# Reading the interface between a minibinder and a winged-helix protein

The starting design is a helical minibinder of 84 residues that rests its third, fourth and fifth helices against its target, a winged helix-turn-helix domain-containing protein from Chloroflexota.

Target sequence: MIQLTLVQLKAYQARTFCLNPELLLKTPQDAIRFVNERGFVFFWPVKGFTFPSLWAAVAGDRPVPDDHDDPANITWSWKDDLLDQHVWYYGRVLKHKNAFISYDLLPSFYALSPNYGSPEDDIEEDYRLGHLTLESKLIFDTLLEKGPLDTINLRKEAHLTGQNSKSPFNRALDQLQRDFRILPTAIADVGAWHYAFKYDLTHRVYPDLIEEARPISESQARRNLVLAHLRSLGVTREHDITSLFHWEPAVTHRTVESLKKTGEILPEVFLENSQDAWVGTLEIINKMEGSRINY

Starting binder: MKEFSDEQDQIVFNFVKEAIEVGDIDKLKELAEKHGLGDSTDLVEYFINFVKESDDDIDDFFQFFNFSPLVQYMFRQLFKIFRQ

All structures and binding effects here are computed predictions, so experiments might tell a different story.

In the loop between helices 4 and 5, binder N66 hydrogen-bonds to target K79 and D80 while nestling against target W76, I187 and F197. Nearby, binder F64 lies against target R92, N170 and L173, and binder P69 meets target H68, N73 and W76. Binder L37, S40, L43, V71 and M74 gather around W193, a tryptophan in one of the target's loops. Each design is built on and compared with the best so far, which we call the current lead.

## The loop after helix 4 and the face of helix 3

Does N66W with V71S weaken binding? Yes, the prediction is that it does. The model cannot place this variant reliably, so we must reason from the old contacts. Tryptophan cannot reproduce the small amide that bonds to target K79 and D80, and serine offers target W193 less nonpolar surface than valine. Either could be responsible.

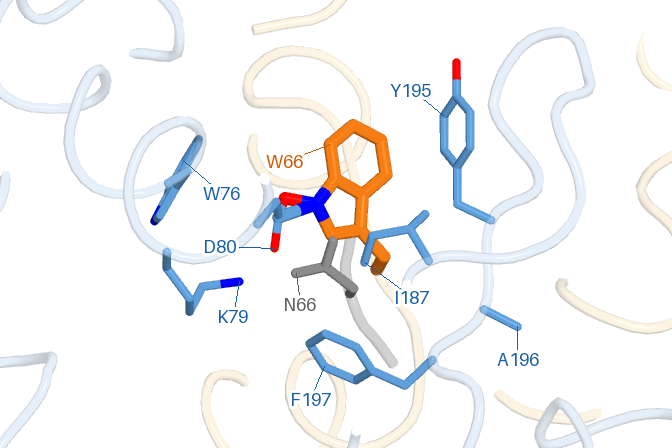
N66W among target W76, K79, D80 and F197, with the old side chain gray, the new one orange and target residues blue. Dashes in these pictures mark polar contacts in a single prediction; the text goes by what most predictions agree on, which may be fewer bonds.

Is the combination of F15S, S40R and Y46R likely to harm binding? Yes, it is predicted to be harmful, and no dependable bound arrangement emerges. Binder S40 hydrogen-bonds to target W193, while Y46 leans on target K166 and bonds to target N170. Arginine beside that lysine may be repelled. Binder F15 has no lasting target contact, though losing its ring could loosen the binder's own fold.

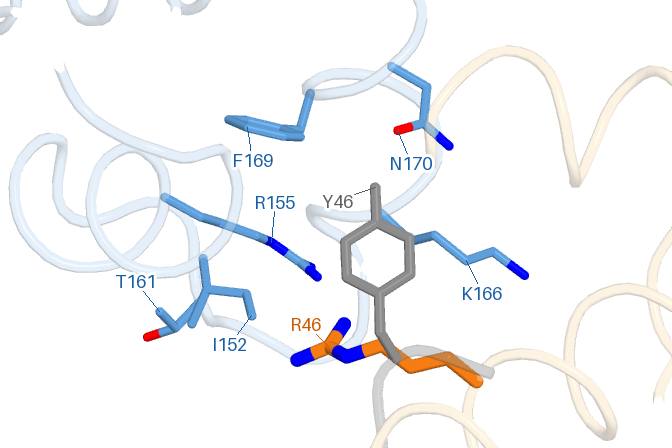
Y46R near target R155, K166 and N170.

Do K2R, D9F and S40L hurt binding? No, predicted binding is essentially unchanged. Binder R2 reaches target A192, while F9 gives up the aspartate's faint touch on target H68. Leucine at 40 trades a hydrogen bond to target W193 for nonpolar contact, and binder L37 leaves that ring. Gains and losses may cancel, and the start remains the current lead.

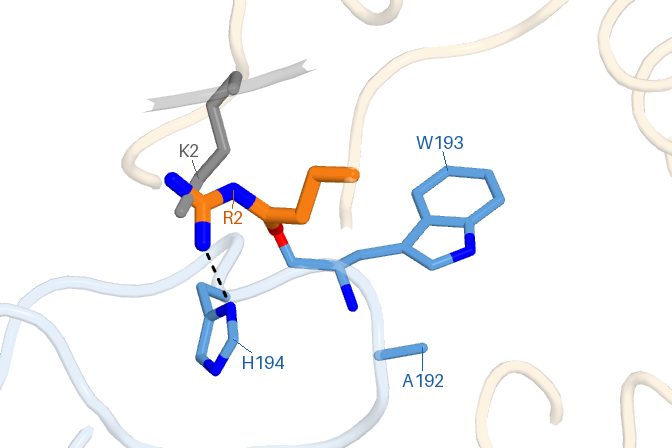
K2R beside target A192, W193 and H194, with the old binder laid onto the new pose.

Does the variant with L37F, F67Y and L70Y represent an improvement? No, it is a predicted regression, with an uncertain placement. In the current lead, L37 touches target W193, L70 touches target H68, and the backbone of F67 bonds to target W76. All three side chains grow, so crowding is plausible, but we cannot say where.

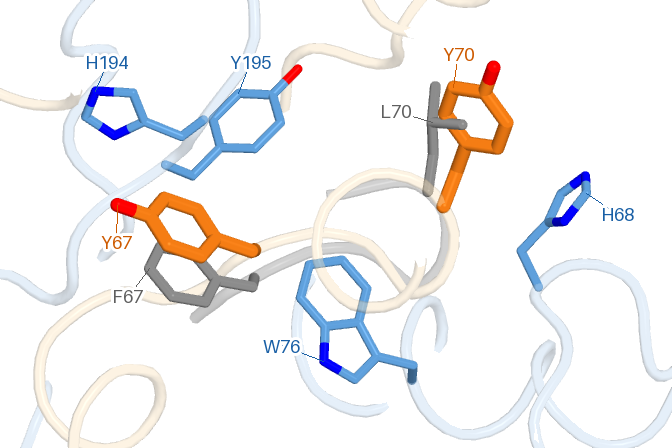
F67Y and L70Y near target H68, W76, H194 and Y195.

So, is S40L with F67L bad news for binding? No, it is good news: predicted binding rises, and this becomes the current lead. Binder L40 lies against target W193 and Y195, aromatic surfaces that suit a leucine. L67 keeps the bond to target W76, which is made through the backbone. Binder Q8 and L70 also reach target W193, and N66 adds a bond to the backbone of target H194, although Y46 loses its bond to target N170. Since S40L also appears in a neutral design, we should credit the pair.

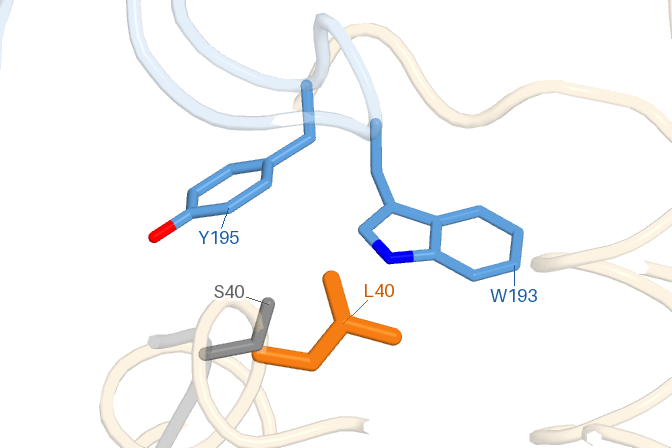
S40L beside target W193 and Y195, with the old binder laid onto the new pose.

Do L43F, F65W and N66I make this a weaker binder? Yes, a far weaker one by prediction, with no trustworthy pose. Isoleucine has no polar side-chain atoms to offer target K79 and D80. Larger rings may also fit poorly where binder L43 meets target Y195 and where F65 grazes target N170, Y195 and F197.

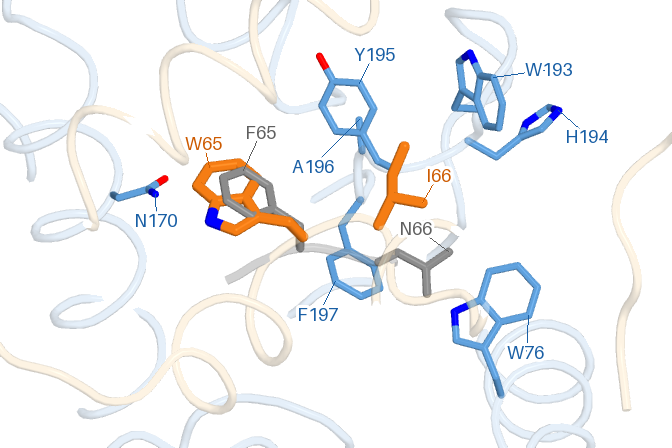
N66I and F65W near target W76, N170, Y195 and F197, with the variant laid onto the earlier design's pose.

Does L43P with N66W weaken binding? Yes, modelled binding falls sharply, and again the complex is poorly defined. Proline replaces a leucine that touches target Y195, and it may disrupt helix 3. Tryptophan puts a bulky ring where the asparagine makes its hydrogen bonds. Every design so far that replaces binder N66 fares worse, which suggests that it matters, though it never changes alone.

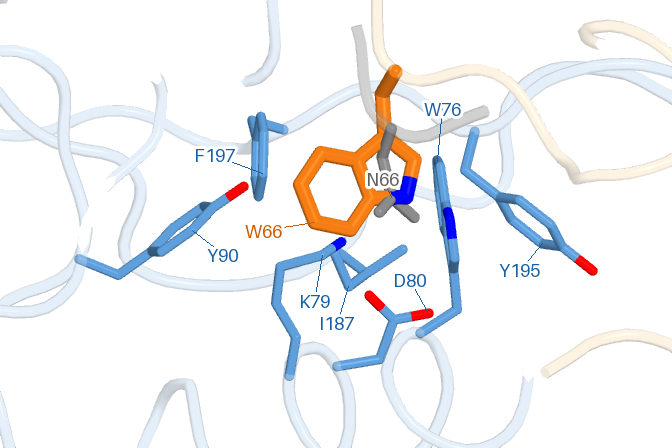
N66W among target W76, K79, D80, Y90 and F197.

## Helices 4 and 5 and their surroundings

Is D59S alone likely to be harmful? Yes, the model ranks it below the current lead. Neither aspartate nor serine holds a steady target contact from this spot in helix 4, so the contacts do not explain the result.

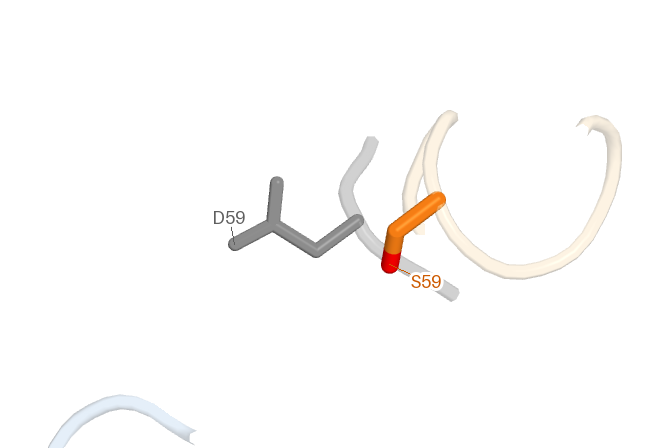
D59S, with no target residue close enough to be drawn.

Do F65G and P69L hurt binding? Yes, they hurt predicted binding, and the binder shifts on the target. G65 loses the phenylalanine's glancing contacts. L69 still touches target N73 and W76 but exchanges target H68 for W44, while binder L40 and L43 both leave target Y195. Glycine adds flexibility and removing proline releases a constraint, so the segment around binder N66 may be less firmly held.

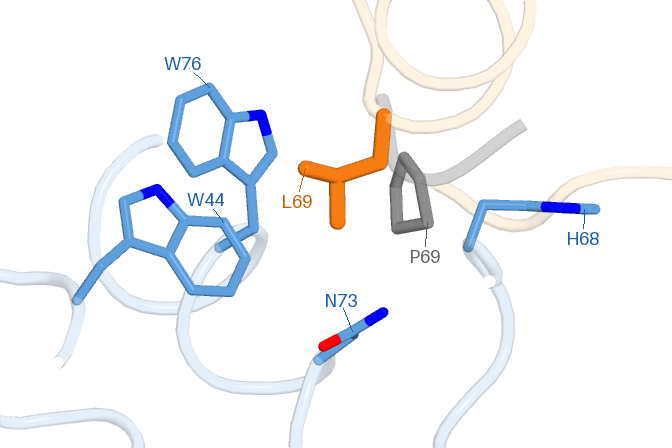
P69L near target W44, H68, N73 and W76.

Does V71I represent an improvement? No, computed binding is neither better nor worse. Both side chains rest on target W193, and the extra carbon finds no new partner. The current lead keeps its valine.

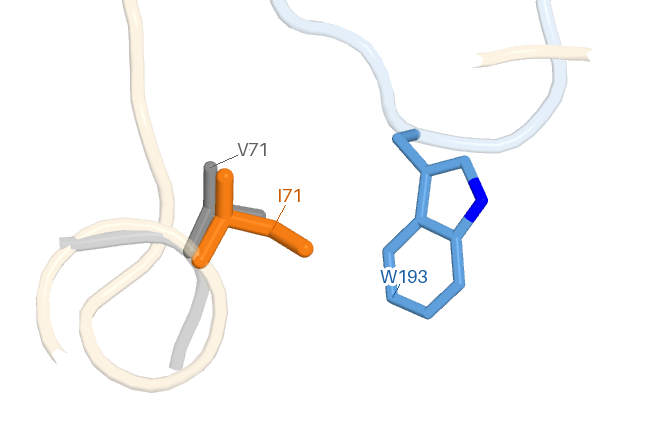
V71I beside target W193.

Are D9T, E45K and P69V bad news? Yes, predicted binding suffers badly, and the model settles on no reliable placement. Binder E45 forms a salt bridge with target K166, so lysine there would turn attraction into repulsion. Valine also replaces the proline ring seated against target H68, N73 and W76, whereas binder D9 only brushes target H68. Their separate costs are unknown.

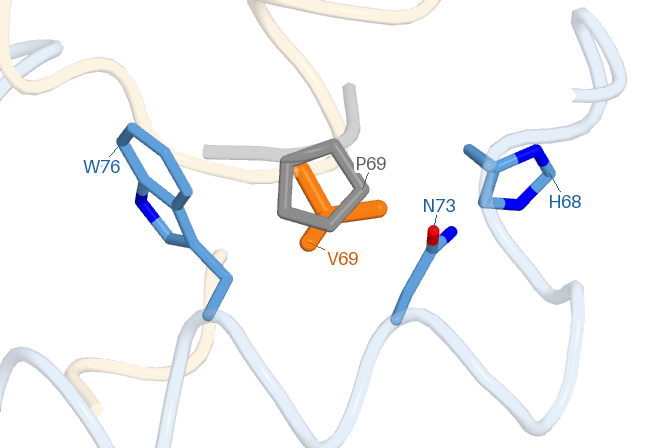
P69V near target H68, N73 and W76.

Do M1Q, L43A and F65R make a weaker binder? Yes, it is expected to be far weaker, and its position is uncertain. Binder M1 touches target S77, L43 touches target Y195, and F65 lies at the edge of target Y195 and F197. Shrinking the leucine and putting a charge in place of the phenylalanine may undermine nonpolar packing, at the interface or within the binder.

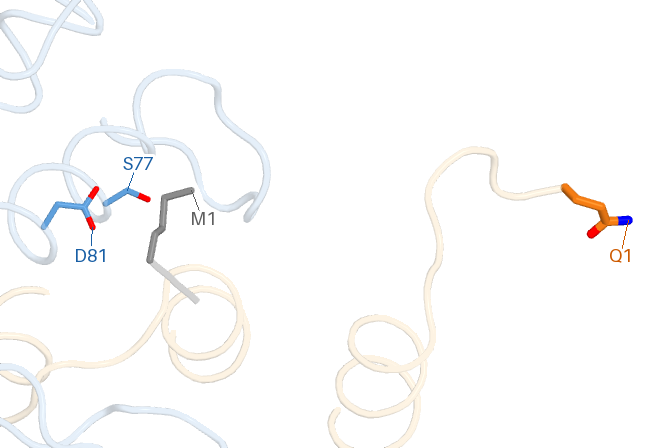
M1Q near target S77 and D81, with the variant laid onto the earlier design's pose.

## The surface around target W44

Does F62I weaken binding? No, it greatly strengthens predicted binding and gives us a new current lead. Binder F62 scarcely reaches target N98, whereas I62 sits against target W44. Elsewhere, binder K2, I11 and L43 gain contact with target Y195, W193 and H194, respectively. Binder L40 and L43 leave target Y195, and D39 loses a bond to the backbone of target A192. Here a single mutation earns the credit. The compact, branched side chain may let helix 4 seat better beside the tryptophan.

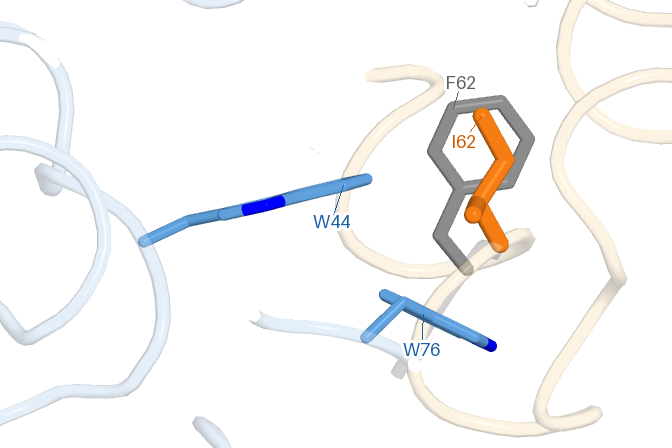
F62I beside target W44 and W76.

Are D9V, D59S and F64M likely to be harmful? Yes, the predicted harm is large. Binder F64 spans target R92, N170, L173 and D174, but methionine retains only N170, suggesting that a broad ring suits this patch. Binder position 59 now touches target W44 as either aspartate or serine, and V9 loses a faint contact with target H68. Binder Q8 and I11 also leave target W193. Remember that D59S is unfavorable alone in an earlier design, so F64M cannot take all the blame.

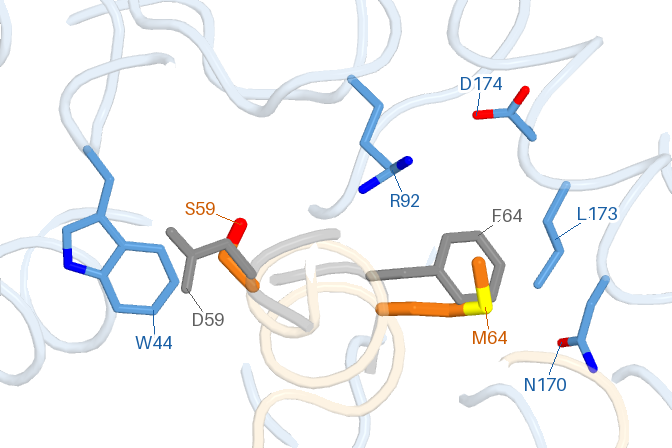
F64M and D59S with target W44, R92, N170, L173 and D174.

Do N49I, Q63M and V71I hurt binding? No, they are predicted to help, and all three enter the current lead. Binder M63 touches the same target residues as the glutamine, F43, W44, W76 and N98, but a flexible nonpolar chain may suit this largely aromatic pocket better. Binder I49 gains a light touch on target K166 and S167, and I71 stays on target W193. Binder Q8 and L37 gain hydrogen bonds to that tryptophan's loop, while F64 leaves target R92. The earlier neutral result for V71I points toward the other two mutations without separating them.

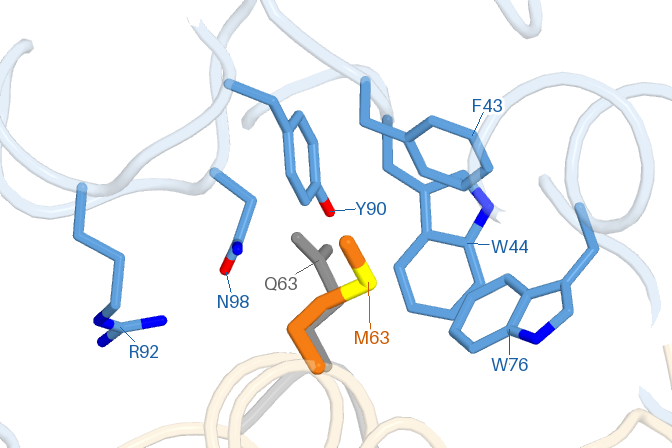
Q63M among target F43, W44, W76 and N98.

Does R76I represent an improvement? No, modelled binding stays about the same. The binder's arginine skims target W44, V64, P65 and D66, while isoleucine settles on D66 alone. Binder I62 and Q72 gain contact with target W76 to no evident benefit, so the mutation is not kept.

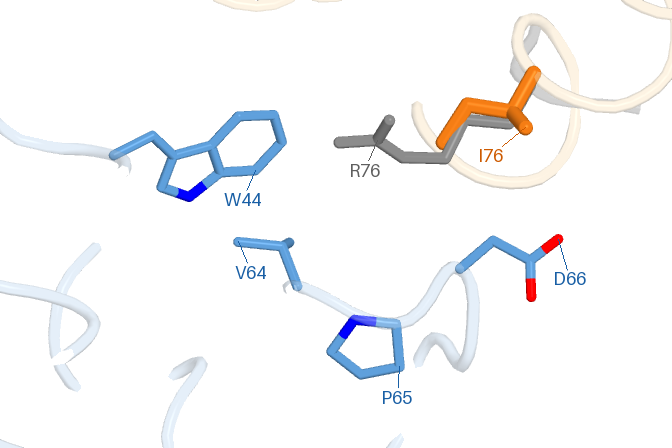
R76I near target W44, V64, P65 and D66.

## The whole interface

The best design carries S40L, N49I, F62I, Q63M, F67L and V71I. It is predicted to bind far better than the start, and its interface is modelled with confidence.

Final binder: MKEFSDEQDQIVFNFVKEAIEVGDIDKLKELAEKHGLGDLTDLVEYFIIFVKESDDDIDDFIMFFNLSPLIQYMFRQLFKIFRQ

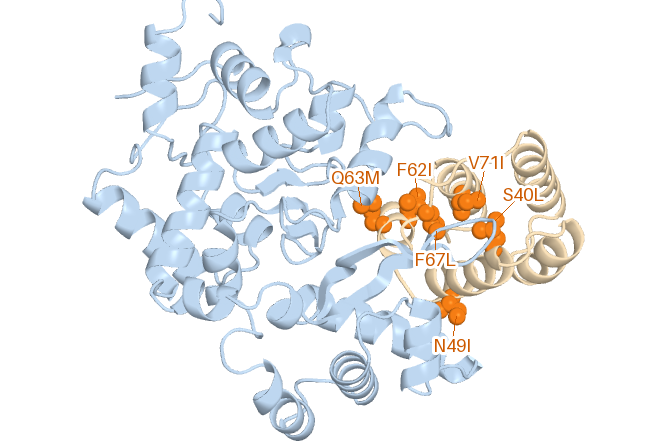
The final complex, with the target pale blue, the binder pale orange and side chains that differ from the start shown as orange spheres.

What, then, does this target want? The predictions favor medium-sized nonpolar side chains against its aromatic surfaces. The clearest case is isoleucine at binder position 62, against target W44. Methionine at 63 in the neighboring pocket, leucine at 40 against target W193 and leucine at 67 are supported only in combinations. Either valine or isoleucine serves at 71.

The predictions also favor keeping binder N66 as a small polar partner for target K79 and D80, a ring at 64 against target N170 and L173, and proline at 69. Near target K166, they favor an acid at binder position 45 and tyrosine at 46. Aspartate is preferred to serine at 59, for reasons the contacts do not reveal.

The designs that rank lower put positive charge near target K166, add bulk in and around the binder's N66 loop, or replace binder L43 or F65. Those changes always come with other mutations, so treat them as patterns to avoid, with the cost of each still uncertain.